Side-chain changes in a nanobody modelled against holo-[acyl-carrier-protein] synthase

A helical tryptophan, among phenylalanines and charged side chains, marked the site addressed on this synthase from Nitrososphaerota. All structures were computed, and mutants were judged by predicted interface scores, not by measured affinities.

Target: MKLLIGIDLQDLKKFRRAVNRSGDRFLKRIFTEREISYCYRFKDPIPHLAARFSAKEAFAKALKPVLEGRVFEWREIEVVSRGGKPVFNFSKRVMDALEKLGISDVELSLSHSGDYAVAVVLVSKC

Starting nanobody: QVQLVESGGGVVQTGDSLMLSCTVSGHTLDLLAGGWFRQTPRKQREFVAAIQLPIGRTIYGNSVKGRFTVSRDNAKNMVYLRMNSLKPEDTAVYFCAVSNRGGAGLDEPSLYDYWGQGTQVTVSS

Backbone model:
């Protein structure tokens, strides 16, 4: 069993400026409609969006050593809430690729506080 | 529709600096990633550097880290590559590439939807 780890940190002020500058069409290129709808239920959606973007980035970093030339689009790396816990909901294409790469588990933890959002991803490869 | 034009290539000497520019024009301006690749006669295309929105995260190929800087000007739809401390090994045709998608695999050519024709950089001993 091989463990792979990825971590990503997002500056919320910088992320807010990017979102404000680019608007809805930019968000829809990164996030699914479900992710956007969930985050906009909060008074300030920016920390929640940034945390989910951080999760996608952390996932990419964790897999970088084993991707074998594959690319995954950000919308294919969806973050959903199950039982109050954030987890990944991958597209079928991504799920199939992970299976071929021998990935057995993907764990996610994310948080935000003050001016930052952070995500950690742990990947088990058999 | 989308056109990329590289500029700034040329012949320089070892140790020199050079700035490459990539002008992106055409139908769509919603580009999530901009990157640079290079091609030498002996080797397959090599990843050089990329920058990805929303926050402008950058990544670099190992051979150029610390010497090259990628940046972009979103208002002008420009992607730049500042190349410092140039070596003869940096001699290549440099291609600008951009992507509407973004995601994992910024150093993979298949992420990039649009490519320039390339500009020659030659570094003399």
């Amino acid at each position: 069993m091989k463990l792979l780890i990825g971590i990503d940190l997002q500056d919320l002020k910088k992320f807010r400026r990017a979102v404000n500058r680019s608007g809805d069409r930019f968000l829809k290129r990164i996030f699914t409609e479900r992710e956007i709808s969930y985050c906009y239920r909060f008074k300030d959606p920016i920390p929640h969006l940034a945390a989910r973007f951080s999760a996608k980035e952390a996932f990419a970093k964790a897999l970088k050593p084993v991707l074998e030339g594959r690319v995954f689009e950000w919308r294919e790396i969806e973050v959903v809430s199950r039982g109050g816990k954030p987890v990944f909901n991958f597209s079928k294409r991504v799920m199939d690729a992970l299976e071929k790469l021998g990935i057995s588990d993907v764990e996610l933890s994310l948080s935000h506080s003050g001016d930052y959002a952070v995500a950690v991803v742990l990947v088990s490869k058999c | 529709q989308v056109q990329l034009v590289e500029s700034g290539g040329g012949v320089v000497q070892t140790g020199d600096s050079l700035m490459l520019s990539c002008t992106v024009s055409g139908h769509t301006l919603d580009l999530l990633a901009g990157g640079w690749f290079r091609q030498t006669p002996r080797k397959q295309r090599e990843f050089v550097a990329a920058i990805q929105l929303p926050i402008g995260r950058t990544i670099y190929g190992n051979s150029v880290k610390g010497r090259f800087t990628v940046s972009r000007d979103n208002a002008k739809n420009m992607v730049y590559l500042r190349m410092n401390s140039l070596k003869p090994e940096d001699t290549a045709v440099y291609f600008c590439a951009v992507s509407n998608r973004g995601g994992a695999g910024l150093d993979e050519p298949s992420l990039y939807d649009y490519w320039g024709q390339g500009t020659q950089v030659t570094v003399s001993s």

Numbering was sequential along each chain, without an antibody scheme. The target's W74 followed a loop spanning L67 to E73. Every change was made in the nanobody, on the best design so far, called the baseline.

The first mutant changed R to Y at position 57 in CDR2, where arginine formed a salt bridge with target E57, close to target K61. It was inferior by the score and had no reliable pose. Neutral tyrosine probably could not replace a positive charge beside this acidic region.

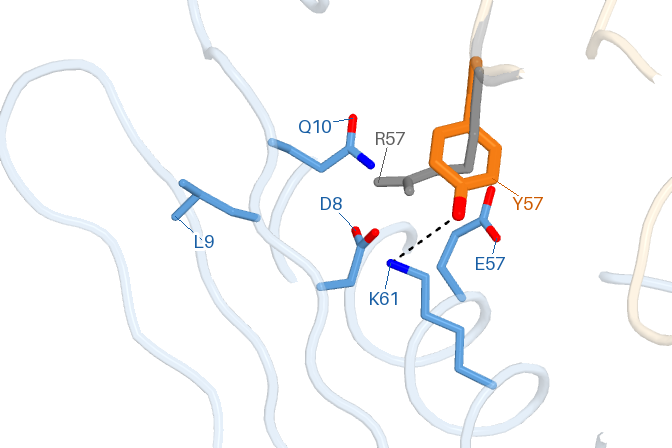
R to Y at position 57 near target E57 and K61, with the old side chain gray, the new one orange and target residues blue. Each close-up shows one of several predicted models, with close polar atoms joined by dashes; only those that persist from model to model count as bonds in the text.

Another mutant combined P to Y at position 54, R to K at position 57 and N to G at position 100. P54 had rested against target I30 and F53, R57 paired with E57, and N100 made a backbone hydrogen bond to R29. The combination was predicted to be tolerated, without advantage, and was not retained. Y54 lay against target S22 and F26, K57 paired with D8, and G100 kept the bond. New contacts may have offset losses, including the salt bridge from nanobody R101 to target E73.

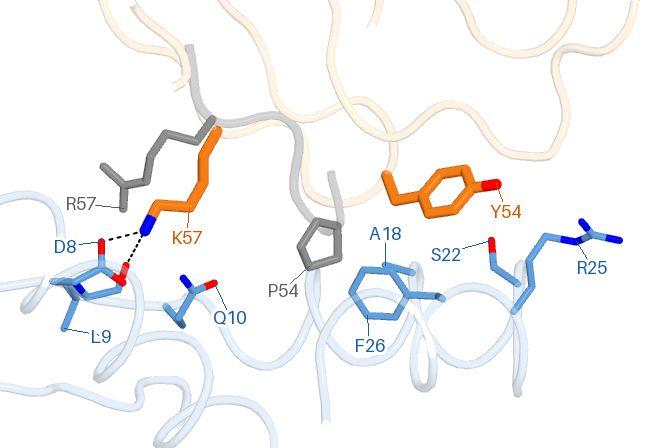
P to Y at position 54 and R to K at position 57, with target D8, S22 and F26.

In CDR3, L to R at position 111 replaced a leucine lying against target V71. This mutant outperformed the starting design in silico and became the baseline. Arginine preserved the contact, while nanobody Q52 gained contacts with target F53 and E57, and I55 with F26; a few others were lost. Arginine's hydrocarbon stem could plausibly substitute for leucine, but the local contacts did not explain the gain.

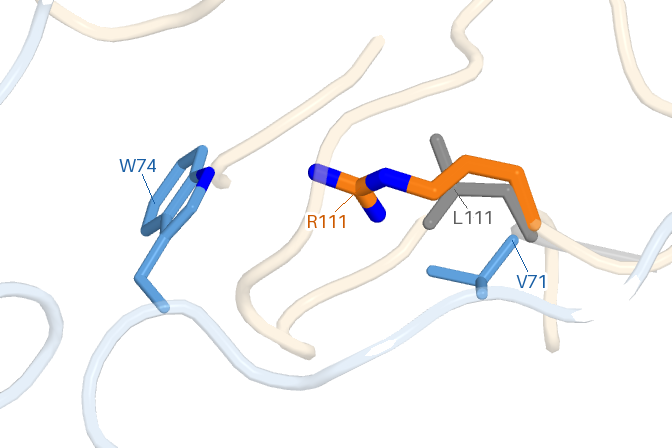
L to R at position 111, with target V71 and W74 and the old binder laid onto the new pose.

D to W at position 30 in CDR1 was joined by G to M at position 102 and S to L at position 110. D30 had a salt bridge with target R25 and a backbone bond to R29, G102 had a backbone bond to E73, and S110 bonded to the backbone of G69. The mutant was far inferior by the score and could not be placed confidently. Lost polar contacts or added bulk could each have been responsible.

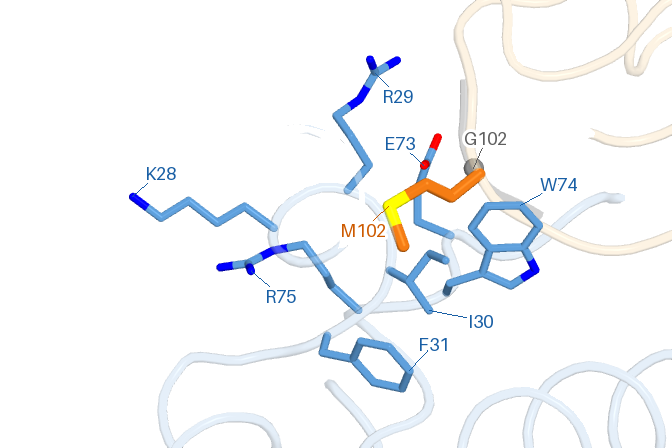
G to M at position 102 near target R29, E73 and W74, with the mutant laid onto the earlier pose.

G to W at position 56 and R to H at position 101 altered two peripheral residues: the glycine grazed target K14, and the arginine grazed V71 and E73. The pair was predicted to be severely damaging, leaving no dependable pose. Such slight contacts offered little explanation, although tryptophan might have disturbed a CDR2 conformation requiring glycine.

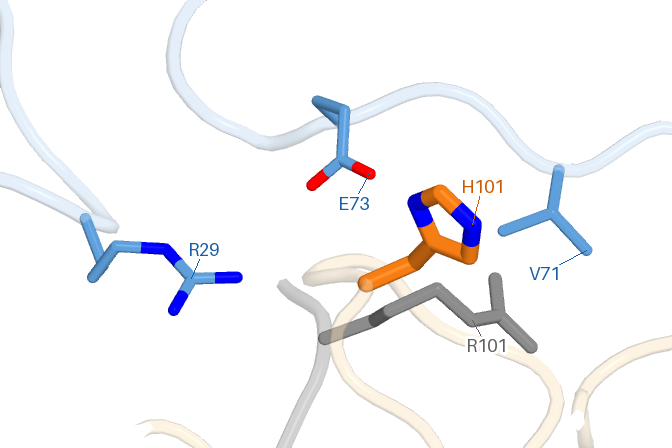
R to H at position 101, with target R29, V71 and E73.

The next mutant paired L to I at position 32 with G to R at position 102. L32 had leaned on target R29, and G102 made its backbone bond to E73. It underperformed greatly in silico, and its placement was uncertain. A long side chain at 102 may have crowded the backbone contact, but an effect of isoleucine's branching could not be excluded.

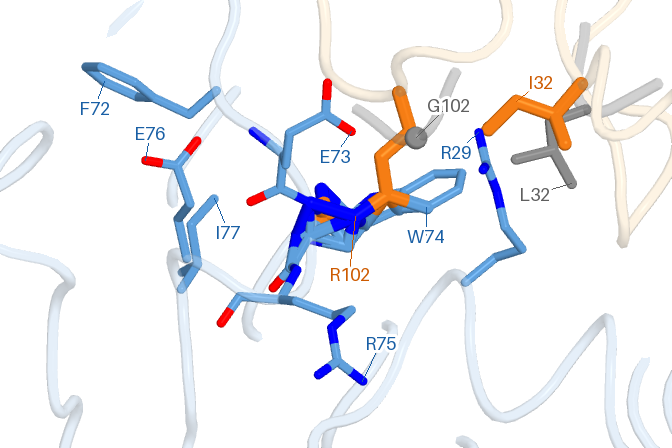
L to I at position 32 and G to R at position 102, with target R29, E73 and W74.

R to G at position 101 was combined with A to I at position 104. R101 had only brushed target V71 and E73, while A104 sat against E57. The mutant was superior by the score, and both changes entered the baseline. I104 nestled among target F59, A60, F72, W74 and I77 and bonded backbone to backbone with F72. Nanobody G102 did likewise with W74, while Q52 lost its contacts with F53 and E57. Filling a hydrophobic pocket was the likely benefit, although G101, itself scarcely in contact, might have helped the loop settle.

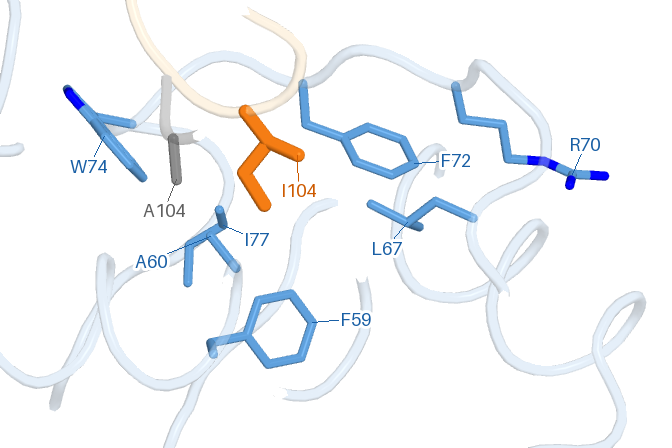
A to I at position 104, with target F59, A60, F72, W74 and I77.

P to I at position 54 accompanied R to P at position 111. In this baseline, P54 touched target F26 and I30, while R111 covered V71, bonded to the backbone of F72 and formed a salt bridge with E73. The score placed the mutant far below the baseline, and no trustworthy pose emerged. Proline could supply neither of arginine's polar interactions and may have distorted CDR3, though the two changes were not separated.

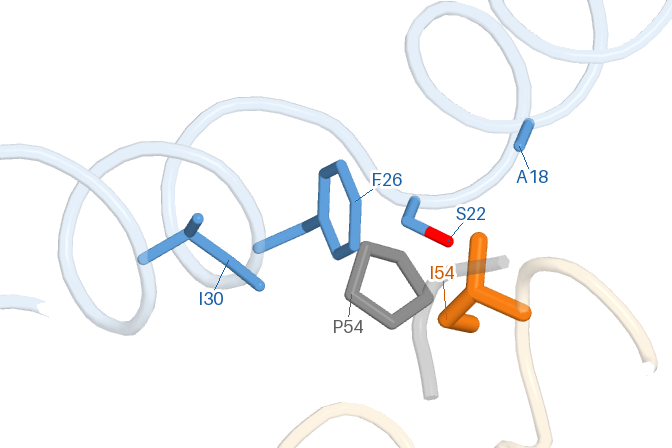
P to I at position 54, with target S22, F26 and I30.

D to I at position 30 was tested with G to I at position 103. D30 had formed salt bridges with target R25 and R29, plus a backbone bond to R29; G103 skimmed F72, E73 and W74. Severe damage was predicted, with no reliable placement. Either removing the charge or enlarging the glycine might have sufficed.

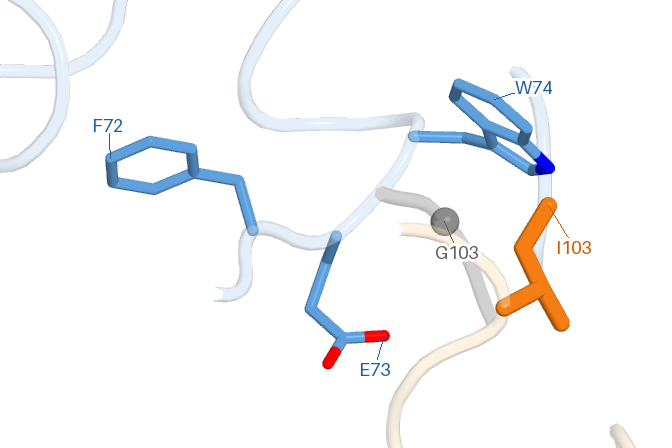
G to I at position 103 near target F72, E73 and W74, with the mutant laid onto the earlier pose.

G to H at position 103 altered only that glycine, with its light contacts along target F72 to W74. This mutant underperformed by a wide margin in silico and lacked a credible pose. Because the residue lay between two backbone-bonded neighbors, a ring there may have obstructed their approach to the target.

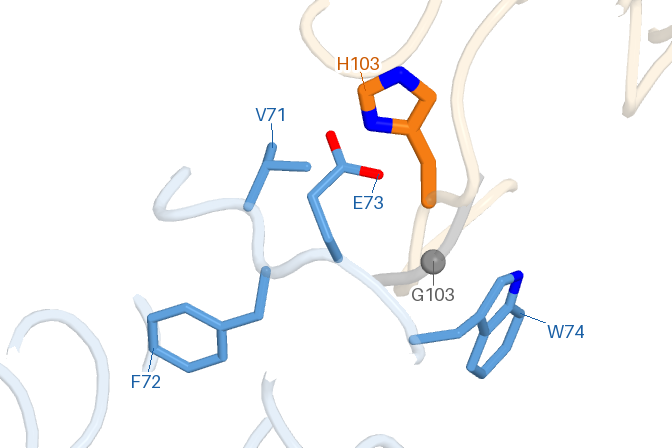
G to H at position 103, with target V71 to W74.

E to R at position 108 reversed the charge of a residue that paired with target K64 and rested on G69 and V71. The result was far inferior by the score. R108 still touched G69 and V71, and nanobody I104 additionally reached target L67, but the salt bridge was gone. Repulsion from K64 was a likely cause, beyond the simple loss of the pair.

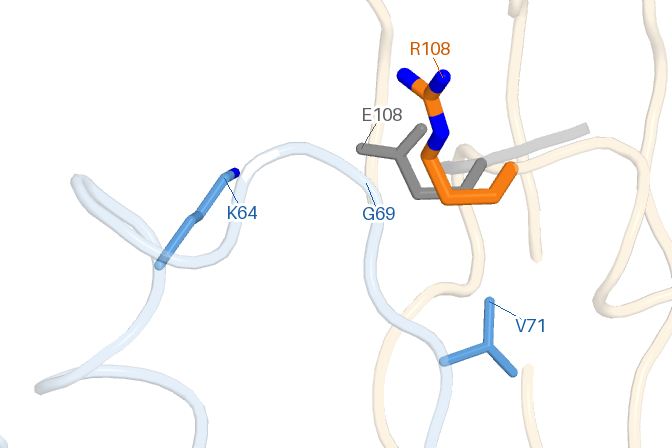
E to R at position 108, with target K64, G69 and V71.

G to L at position 103 placed an aliphatic side chain where glycine had skirted target F72, E73 and W74. The change was predicted to be highly damaging, and the complex could not be modelled confidently. Polar and nonpolar replacements had thus fared alike, suggesting a need for glycine's small size or backbone freedom.

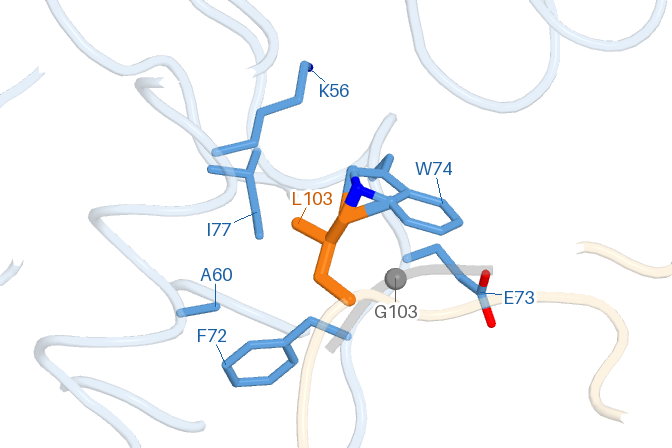
G to L at position 103, with target A60, F72, E73 and W74.

Two threonines came together: N to T at position 100 and D to T at position 107. N100 had a backbone bond to target R29, and D107 a salt bridge with K64. The mutant underperformed in silico and was set aside. T100 preserved the bond, whereas T107 made no persistent contact, making the lost charge pair the likelier cause.

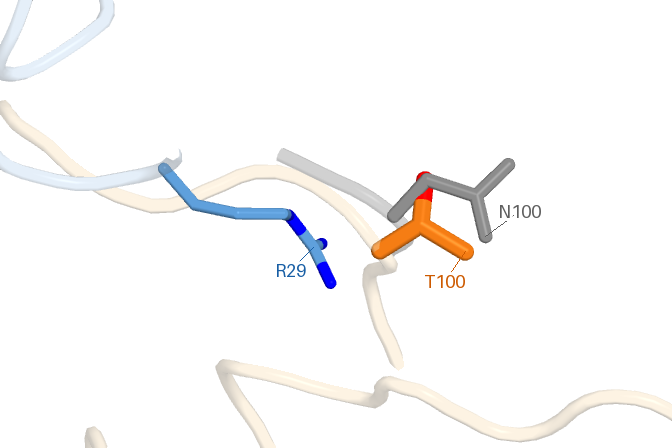
N to T at position 100, with target R29.

Within CDR1, D to T at position 30 was coupled with L to M at position 32. D30 had engaged target R25 and R29, and L32 lay against F26 and R29. This mutant ranked far inferior, without a convincing pose. Every replacement of D30 had coincided with a large decline, consistent with a need for its charge, but none was tested alone.

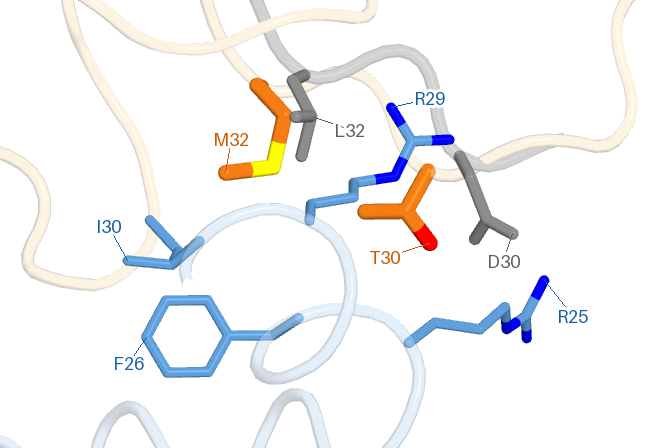
D to T at position 30 and L to M at position 32, with target R25, F26 and R29.

A CDR3 mutant carried G to A at position 102, E to S at position 108 and S to R at position 110. G102 had backbone bonds with target E73 and W74, E108 paired with K64 and touched G69 and V71, and S110 grazed G69 and V71. The combination was predicted to be advantageous and became the baseline. A102 kept both bonds, S108 bonded to the backbone of G69, and R110 only brushed E68 to V71. Evidently a methyl group fitted at 102 and the salt bridge at 108 was dispensable here, but no single change could be credited.

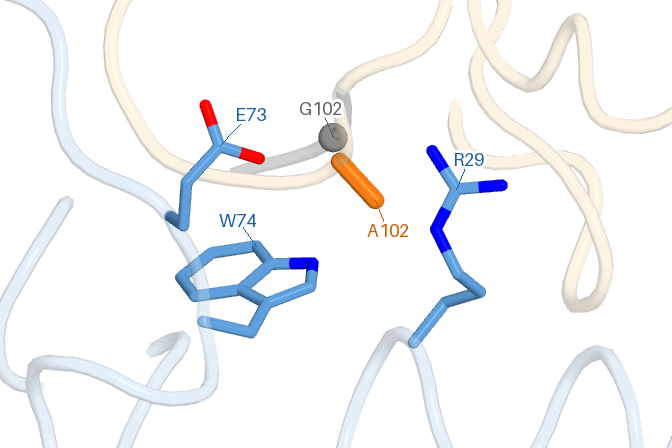
G to A at position 102, with target R29, E73 and W74.

That mutant was the best overall, far superior to the start by the score, with a confidently predicted interface. It carried G101, A102, I104, S108, R110 and R111.

Final nanobody: QVQLVESGGGVVQTGDSLMLSCTVSGHTLDLLAGGWFRQTPRKQREFVAAIQLPIGRTIYGNSVKGRFTVSRDNAKNMVYLRMNSLKPEDTAVYFCAVSNGAGIGLDSPRRYDYWGQGTQVTVSS

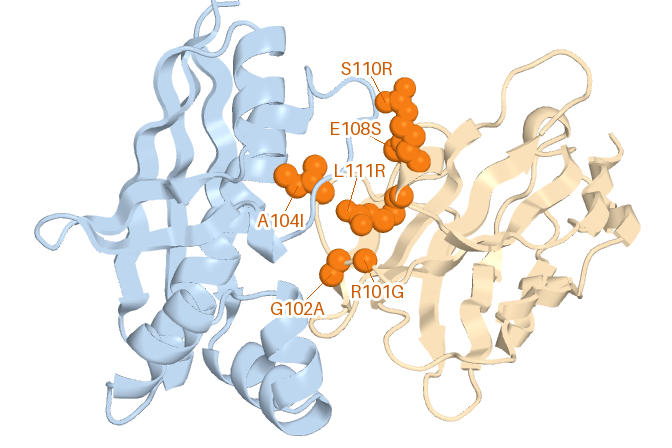
The final complex, with the target pale blue, the nanobody pale orange and side chains differing from the start as orange spheres.

The predictions favored a CDR3 bonded to the backbone of target F72 to W74, with glycine or alanine at nanobody position 102, glycine at 103, and isoleucine at 104 filling the pocket beside target F59 and W74. Around this core they favored complementary charges: nanobody D30 against target R25 and R29, D107 against K64, R111 against E73, and a basic residue at 57 near E57 or D8. Nonpolar nanobody L32, P54 and I55 covered the patch formed by target F15, F26, I30 and F53. The predictions disfavored larger residues at nanobody position 103, arginine at 108 and tyrosine at 57. On evidence from combined changes only, they also argued against long side chains at 102, proline at 111 and removal of either aspartate.